Biochemist: This site mixes chemistries that pull a binder in different directions. Exposed lysines sit among a few acids, close to an aromatic ring and some nonpolar side chains on neighbouring strands. A binder has to pair the charges without leaving the greasy patches bare or setting like charges against each other. The target is the YbjN domain-containing protein from a Cyclobacteriaceae bacterium, possibly one domain of it, and the binder is a nanobody.
Target sequence: MKVVEIVKAYAESIEAKYSSYDETKAAVIVPIGQHRHQTVLAELRNINGVPYISLTSKISNKEAIKDKDIYERQKNLLFGKLVIEKDYLEIRAYLENTMSHDLIKEVFNEIAAFADIYEKKYTGKDIF
Starting nanobody: EVQLVESGGGLVQAGGSLRLSCVASGINFDLLEMAWYRQPPGNERDWVATIDPYRTDYADSVKGRFTVSRDNAKNTLYLQMNSLEPEDTATYYCWDWLIDIWGQGTLVTVSS

Backbone model:
């Protein structure tokens, strides 16, 4: 399954903008509501010689997190895990080759929704 | 080829202002999730601000003094720096989260 095809299928199902960067990376801007959006980046990764597609959305730079309880929120995630990469707190999930399109959609929805929720709760982010 | 090019650095007196620019090429700028970082002489790179299509955020040390903005028609990210202090002296970099690329940097020197 190709990264751009997964992102395109999801983006079209929710009428959202998406972009492909190369054969290994594509992203969708997920509308959350009330003028809020969350970007989900799909990447082809190699783990011990096996290719996987990861879905990632960023919450904030780790220095902007004001609430130390954010890591306890991980138990609310069915698919995603909280990770820190390149100074950012992120939610990341890996897709399995056998996942249905409906299940993949649920993973996208979780990643985007909880990234927005955690960003709002823990950063005091600017409101547009 | 994707490139980020910073400009606008220079020497400025304490209390002064500068506006930095970061021009992106070779990519769809509208979707970029960008940040400004700075590296003071002899120190590690510090996060300054994040600007995404729909949100901004700032390090505590620059809140109220620095403002990020973007002009999608010009593929340009801006950092407006006001009330500059000597500790703001650094090389300033723009960075893209989606594809993990850095600009070359632009030097800002704030004198007393």

Structural biologist: Both chains are numbered sequentially from the first residue shown, not by an antibody scheme. Every structure and every outcome we discuss comes from computation; none has been measured at the bench.

Biochemist: Start in CDR1, with N28G. Does it improve the binder's predicted affinity for the target?

Structural biologist: The binder's Asn28 sits near the target's Ser19 with almost no contact. No, predicted affinity drops, and by a lot. The variant's modelled complex never settles, so there are no new contacts to read. Glycine removes the side chain altogether, but so slight a contact doesn't explain so large a loss. The starting design remains the current lead.

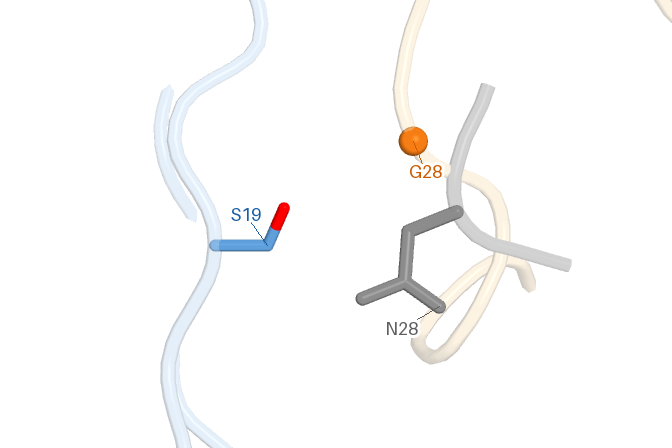
N28G beside the target's Ser19, with the old side chain in gray, the new one in orange and the target in blue. Dashes in these pictures mark polar contacts in a single prediction; a bond that most other predictions lack is treated as absent in the text.

Biochemist: Now CDR2. Thr50 hydrogen-bonds to the target's Tyr88. Does T50W make a better binder?

Structural biologist: No, a worse one is predicted. Trp50 lies against the target's Lys58 and Tyr88, but the hydrogen bond is gone. Elsewhere, the binder's Glu33 loses its packing on Lys58, Tyr37 its hydrogen bond to Asn61, and Trp47 its contact with Ala64. The likely reason is size: the large ring gains surface of its own while disturbing its neighbours. The lead is unchanged.

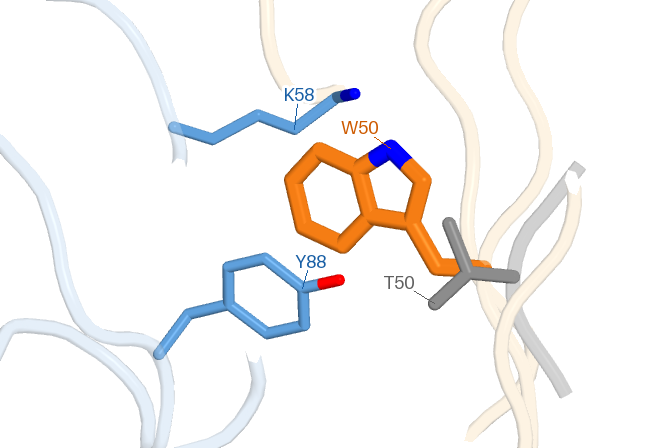
T50W, with the target's Lys58 and Tyr88.

Biochemist: Tyr54, also in CDR2, rests on the target's Ile29 and His37. Would Y54P give the target a stronger partner than the current lead?

Structural biologist: No, a weaker one, according to the prediction. Pro54 makes only a glancing contact with the target's Arg36. The binder's Asp52 ends up near Glu119, a like charge, and although Leu98 gains Ala27, contacts from Glu33, Tyr37 and Trp47 are lost. Proline probably fails to compensate because it has neither tyrosine's broad ring nor a polar group on its side chain. The lead stands.

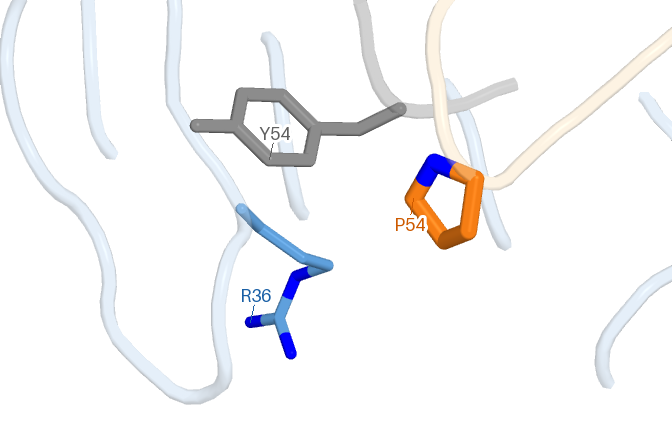
Y54P near the target's Arg36, with the old binder laid onto the new pose.

Biochemist: Next, three swaps at once: R55Y in CDR2, with L98H and D100E in CDR3. Is affinity predicted to improve?

Structural biologist: Arg55 forms a salt bridge with the target's Glu119 and hydrogen-bonds to the backbone of Ile59, though it also sits near Lys58, a like charge. Leu98 covers Tyr21 and Leu41, and Asp100 pairs with Lys86. Affinity is predicted to drop sharply. No stable arrangement emerges in the model. Position 100 keeps its negative charge, while 55 loses its positive one and 98 becomes more polar; either change could hurt, but the trio can't say which does. The lead stays put.

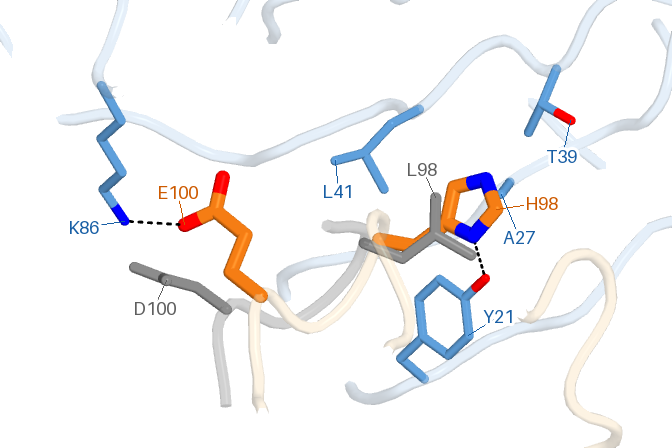
L98H and D100E, with the target's Tyr21, Ala27, Thr39, Leu41 and Lys86.

Biochemist: Another CDR2 trio: T50V, D52Y and R55F. Is this a better binder?

Structural biologist: In the lead, Thr50 hydrogen-bonds to Tyr88, Asp52 forms a salt bridge with Lys58, and Arg55 pairs with Glu119. The prediction is a much worse binder, again without a settled complex. Two charges with opposite partners on the target disappear together, which plausibly contributes, but no single swap can be blamed. The lead is the same.

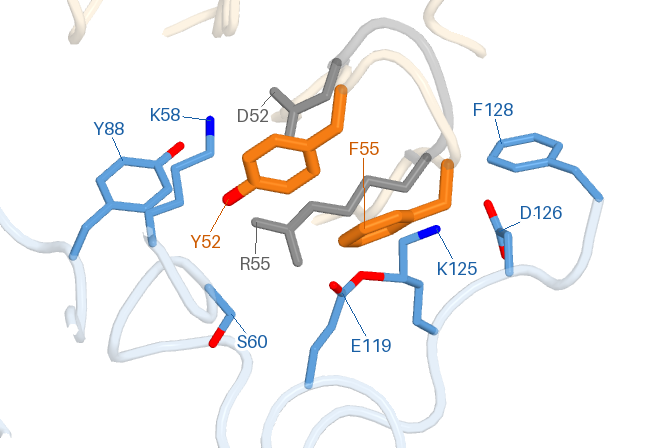
R55F and D52Y laid onto the earlier design's pose, with target residues including Lys58, Tyr88, Glu119 and Lys125.

Biochemist: Then Y54H and R55K in CDR2, together with D100Y in CDR3. Is that a stronger partner than the current lead?

Structural biologist: The residues replaced are the tyrosine on Ile29 and His37, the arginine paired with Glu119, and the aspartate paired with Lys86. The variant is predicted to be a far weaker partner, and its model offers no reliable contacts. Lysine keeps the positive charge at 55, so that charge alone doesn't rescue the trio. The loss of the negative charge facing Lys86 may matter, but this variant doesn't isolate it. Nothing is carried forward.

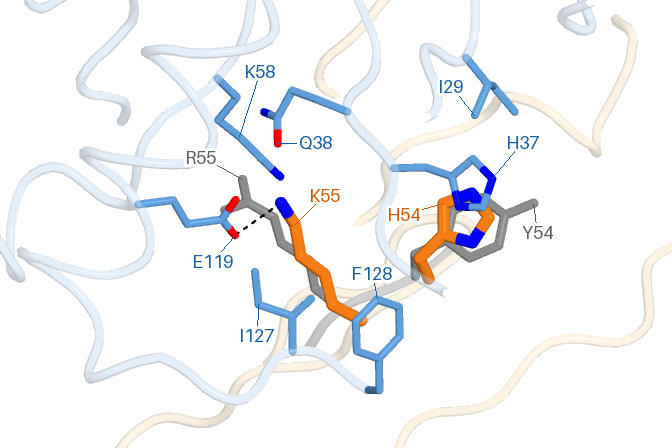
R55K and Y54H, with target residues including Ile29, His37, Lys58 and Glu119.

Biochemist: Trp97 in CDR3 reaches the target's Leu41, Thr56, Ser57, Lys58 and Glu90, and hydrogen-bonds to Glu90. Does W97H improve predicted affinity?

Structural biologist: No, it holds about steady, so the lead keeps its tryptophan. His97 contacts Thr39 and Phe128 instead, and the whole binder sits differently on the target. The smaller ring probably can't span the old patch, and the new placement seems to make up for it. That doesn't show the tryptophan is dispensable in the original placement.

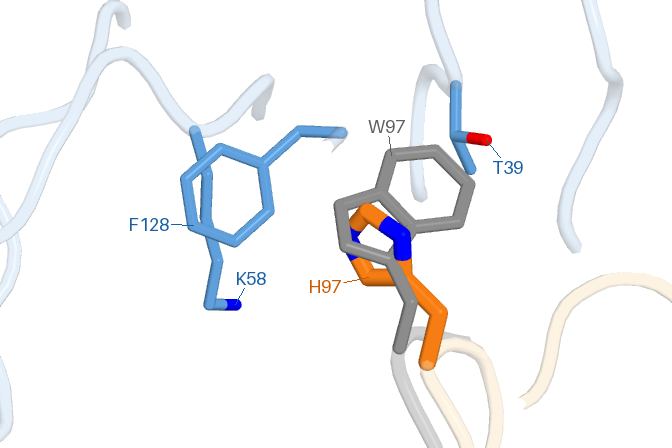
W97H near the target's Thr39, Lys58 and Phe128, with the old binder laid onto the new pose.

Biochemist: Its neighbour Leu98 covers Tyr21 and Leu41. Is the L98F variant a better binder?

Structural biologist: The prediction says worse. Phe98 touches Tyr21, Ala27 and Thr39, and there are gains nearby: Asn28 hydrogen-bonds to Ser19, Leu32 meets Tyr21, and Ile99 meets Lys25. Against that, Glu33 loses its packing on Lys58, Tyr37 its hydrogen bond to Asn61, and Trp47 its contact with Asn61. The bulkier ring likely shifts the binder enough to cost more than it gains. The lead remains the starting design.

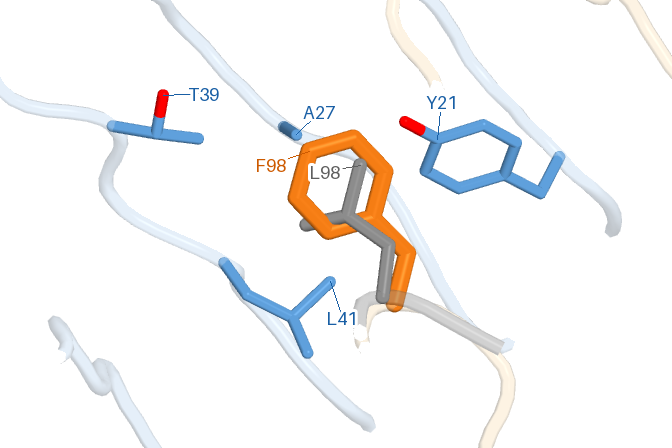
L98F, with the target's Tyr21, Ala27, Thr39 and Leu41.

Biochemist: Back to Asn28, near Ser19, this time with N28S. Does the target get a stronger partner?

Structural biologist: A much weaker one is predicted, and once more the complex doesn't settle. Serine is small but still polar, so polarity alone isn't enough here. Asparagine looks favoured over both replacements, for reasons its sparse contacts don't reveal. The lead is untouched.

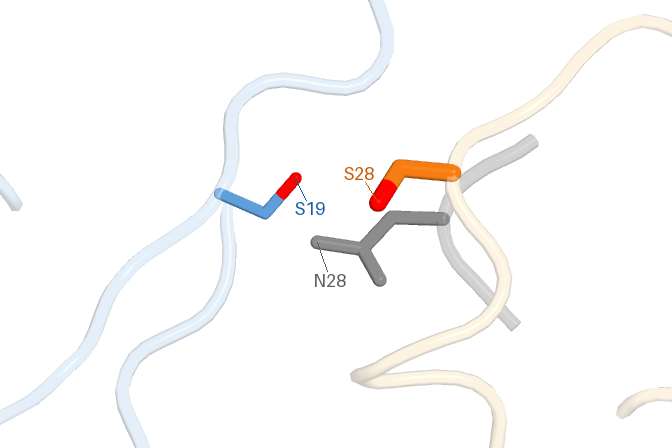
N28S beside the target's Ser19.

Biochemist: Consider Y54K and R55V in CDR2 with W97Q in CDR3. What happens to predicted affinity?

Structural biologist: These swaps replace the tyrosine on Ile29 and His37, the arginine paired with Glu119, and the tryptophan that spans Leu41 to Lys58 and bonds to Glu90. Predicted affinity falls steeply, with no dependable placement on the target. Two aromatic rings and a paired charge vanish together, a plausible cause, though the shares can't be separated. The lead carries on unchanged.

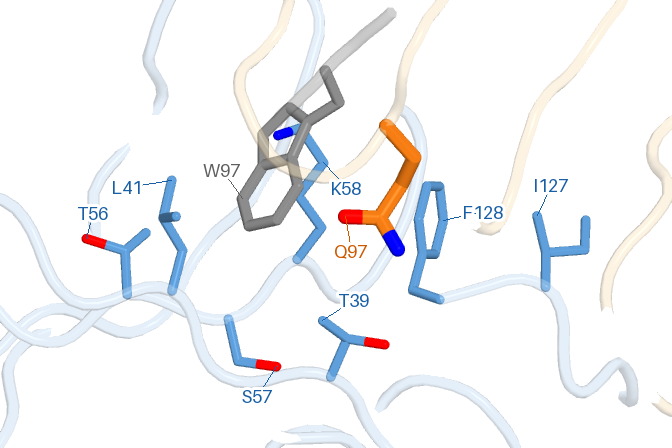
W97Q, with target residues including Leu41, Thr56, Lys58 and Phe128.

Biochemist: Asp57, at the end of CDR2, only grazes the target's Ala64 and Thr123. Does D57E make a better binder?

Structural biologist: Yes, a better one is predicted. Glu57 hydrogen-bonds to Ser60 and to the backbone of Asn61, and it packs against Ser60 and Ala64. Trp47 gains a hydrogen bond to Tyr88, while Tyr37 loses the one to Asn61. The charge is the same, so the longer side chain's reach is the likely advantage. The current lead is now the starting design with Glu57.

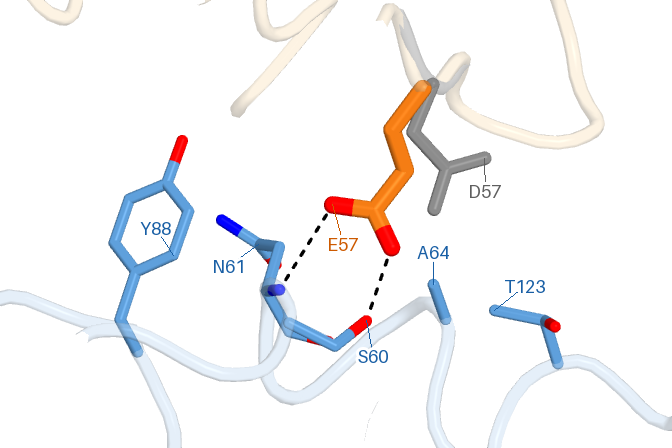
D57E, with the target's Ser60, Asn61, Ala64, Tyr88 and Thr123.

Biochemist: On that lead, Leu98 still covers Tyr21 and Leu41. Is L98G a stronger partner?

Structural biologist: No, an equivalent one by prediction, so leucine stays. Gly98 gives up the nonpolar contacts, but its backbone hydrogen-bonds to the target's Lys25. That bond may offset the lost greasy surface.

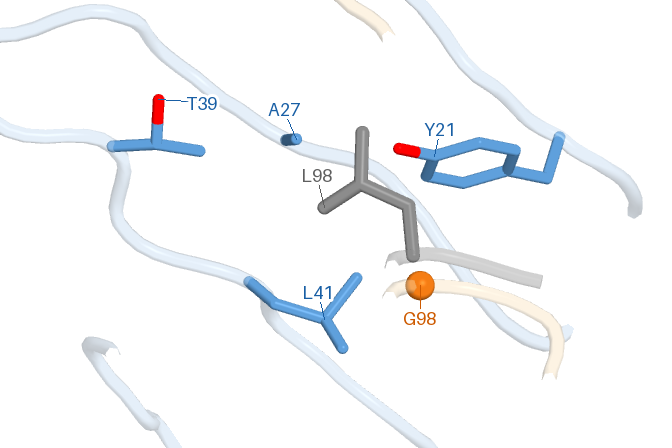
L98G, with the target's Tyr21, Ala27, Thr39 and Leu41.

Biochemist: Asp100 in CDR3 lies against Lys86. Does D100Y, on its own, improve predicted affinity?

Structural biologist: No, predicted affinity drops heavily, and the model finds no settled complex. This time the swap stands alone, so the loss belongs to position 100. A neutral ring can't offer Lys86 the negative charge that aspartate does, which is the probable reason. The lead with Glu57 stands.

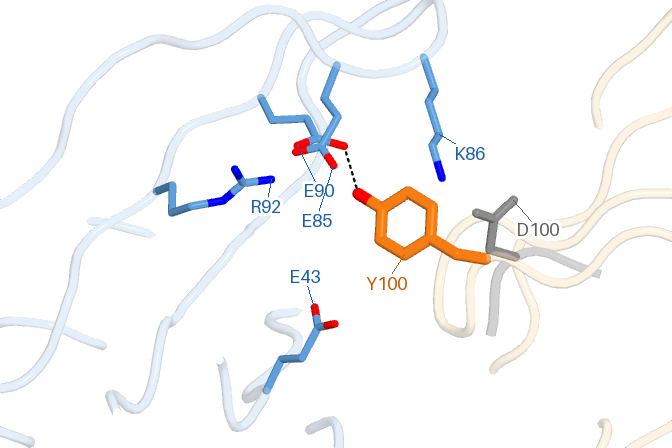
D100Y, with the target's Glu43, Glu85, Lys86, Glu90 and Arg92.

Biochemist: Arg55 can be isolated too. It pairs with Glu119 and hydrogen-bonds to the backbone of Ile59, with Lys58 close by. Is R55G a better binder?

Structural biologist: The prediction is a far worse one. Gly55 holds no lasting contact with the target, and the binder shifts to a different placement. Glycine has no side chain to form either a salt bridge or a hydrogen bond, which probably leaves this part of CDR2 without an anchor. The lead is retained.

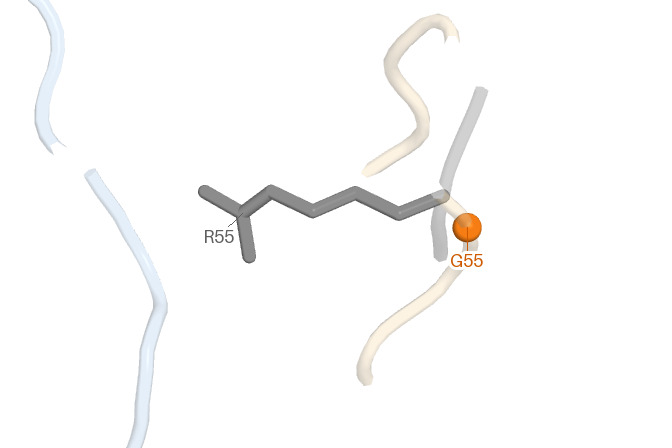
R55G, with the old binder laid onto the new pose and no target residue close enough to be drawn.

Biochemist: Now Y54G and E57N in CDR2 with I99A in CDR3. Does this trio make a stronger partner than the current lead?

Structural biologist: Tyr54 rests on Ile29 and His37, Glu57 bonds to Ser60 and the backbone of Asn61, and Ile99 packs on Tyr21. The variant is predicted to be a much weaker partner. Neither Gly54 nor Asn57 keeps a steady contact. Ala99 makes a backbone hydrogen bond to Lys25 and Asp100 regains its salt bridge with Lys86, but Trp47 loses both Ala64 and Tyr88. Asparagine is shorter than glutamate and uncharged, which may cost the contacts at 57, yet the three effects remain tangled. The lead doesn't change.

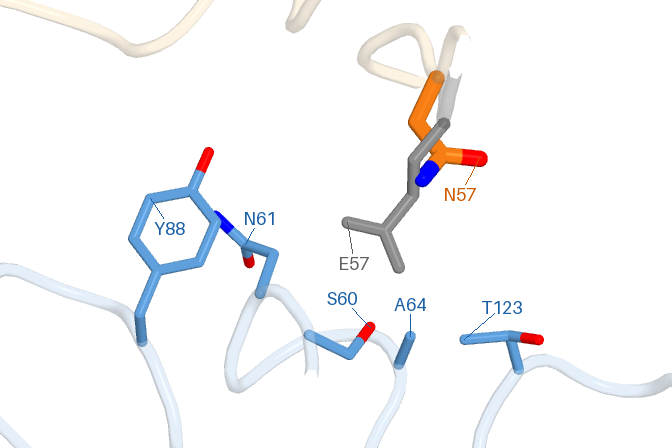
E57N, with the target's Ser60, Asn61, Ala64, Tyr88 and Thr123.

Biochemist: Take position 54 alone again, where tyrosine covers Ile29 and His37. Does Y54S improve predicted affinity?

Structural biologist: Yes, affinity is predicted to improve. Ser54 hydrogen-bonds to the backbone of His37. Around it, Phe29 now meets Tyr21 and Leu32 meets Ile29, while Ile27 and Leu31 let go of those same residues. Trp97 loses a backbone hydrogen bond to Lys86, and Asp52 sits near the like-charged Glu119. A small polar side chain seems to suit this spot, trading ring contact for a hydrogen bond that proline's side chain couldn't make. The current lead now carries Ser54 and Glu57.

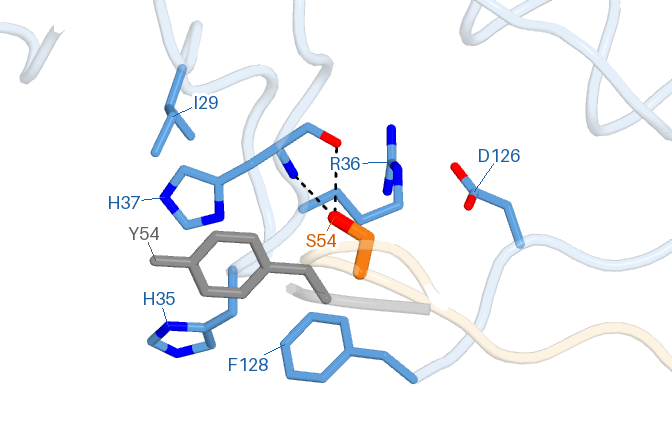
Y54S, with target residues including Ile29, Arg36, His37 and Phe128.

Biochemist: From there, A35V in CDR1, S54D in CDR2 and I99L in CDR3. A better binder?

Structural biologist: Ala35 barely meets Tyr88, Ser54 bonds to the backbone of His37, and Ile99 packs on Tyr21. A far worse binder is predicted. Yet Val35 packs on Tyr88, Asp54 contacts Arg36 and hydrogen-bonds to both the backbone and side chain of His37, and Leu99 stays on Tyr21. Thr50 loses its packing on Tyr88, and the CDR1 contacts rearrange. These contacts don't explain so large a loss, and no one swap can be singled out. The lead keeps Ser54 and Glu57.

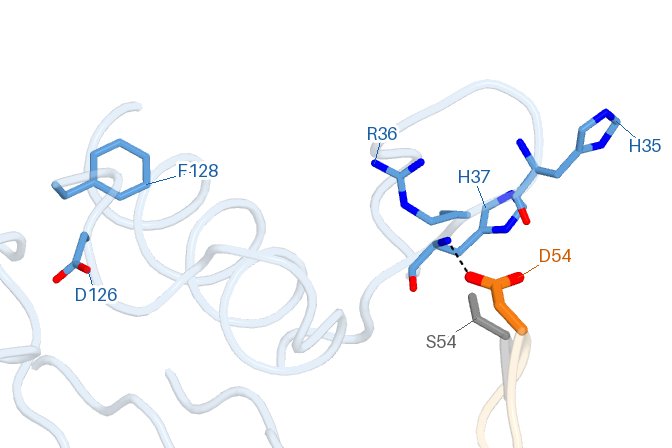
S54D, with the target's His35, Arg36, His37, Asp126 and Phe128.

Biochemist: Finally, F29Y and E33D in CDR1 with R55S in CDR2. Does the target gain a stronger partner?

Structural biologist: Phe29 packs on Tyr21. Glu33 hydrogen-bonds to Thr39 and forms a salt bridge with Lys58, while Arg55 pairs with Glu119. Yes, a stronger partner is predicted. Tyr29 stays on Tyr21, and Asp33 keeps both polar links. Ser55 hydrogen-bonds to Lys125 and packs on it and Ile127. Asp52 gains a salt bridge with Lys125, Pro53 meets His37, and Ser54 meets Arg36; Asp60 loses its salt bridge with Lys66, and Trp97 its packing on Glu90. Removing arginine's positive charge may make it easier to engage Lys125, but credit belongs to the trio. All three swaps are carried forward.

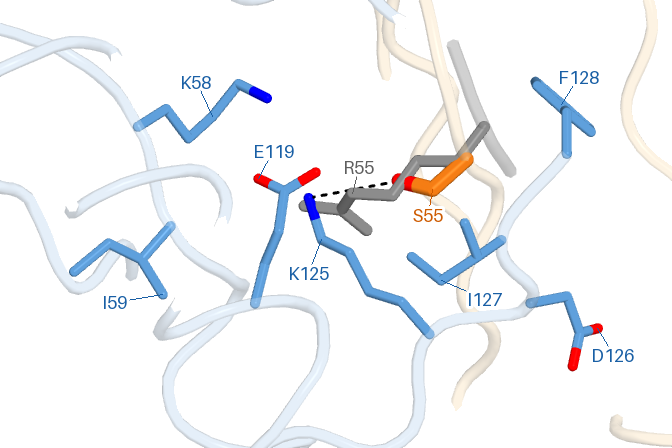
R55S, with target residues including Lys58, Glu119, Lys125 and Ile127.

Biochemist: So which design finishes as the overall best?

Structural biologist: That last one, with Tyr29, Asp33, Ser54, Ser55 and Glu57. It is predicted to be far better than the starting design.
Final nanobody: EVQLVESGGGLVQAGGSLRLSCVASGINYDLLDMAWYRQPPGNERDWVATIDPSSTEYADSVKGRFTVSRDNAKNTLYLQMNSLEPEDTATYYCWDWLIDIWGQGTLVTVSS

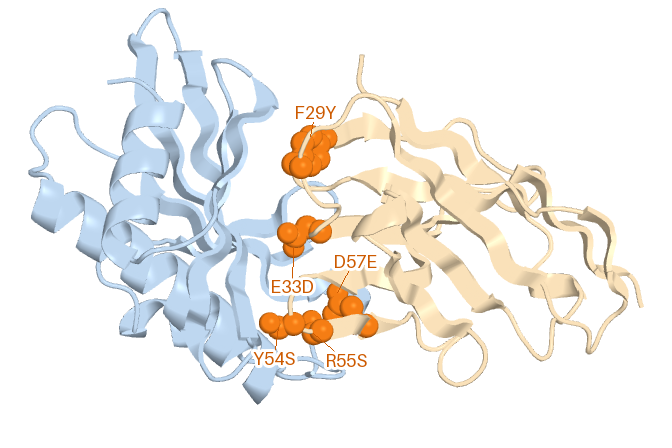
The whole final complex, with the target in pale blue, the binder in pale orange and the side chains that differ from the start as orange spheres.

Biochemist: What, then, does this target want from a binder?

Structural biologist: The predictions favor acids set against its lysines: Asp33 and Asp52 facing Lys58, Asp52 also reaching Lys125, and Asp100 on Lys86. Replacing Asp100 with tyrosine is costly even on its own. At 57, glutamate is favored over aspartate, with the reach to bond to Ser60 and Asn61.

Biochemist: And the rest of CDR2?

Structural biologist: Small and polar. Threonine at 50 is favored over tryptophan, and serine at 54 over tyrosine or proline. Serine at 55 works alongside Tyr29 and Asp33 but is untested alone; glycine there, tested with Tyr54 still in place, is a poor choice.

Biochemist: What about the nonpolar contacts?

Structural biologist: Tyr29, Leu98 and Ile99 gather on Tyr21, while Trp97 covers Leu41 and the strand around Lys58. Leucine at 98 is favored over phenylalanine, though glycine comes out level, so that side chain isn't essential. Histidine at 97 also comes out level, but only with the binder placed differently. Keep Asn28, even though its contacts don't say why. Above all, avoid bulk that displaces neighbours, the loss of an acid facing a lysine, and a bare glycine where CDR2 needs a side chain to hold on.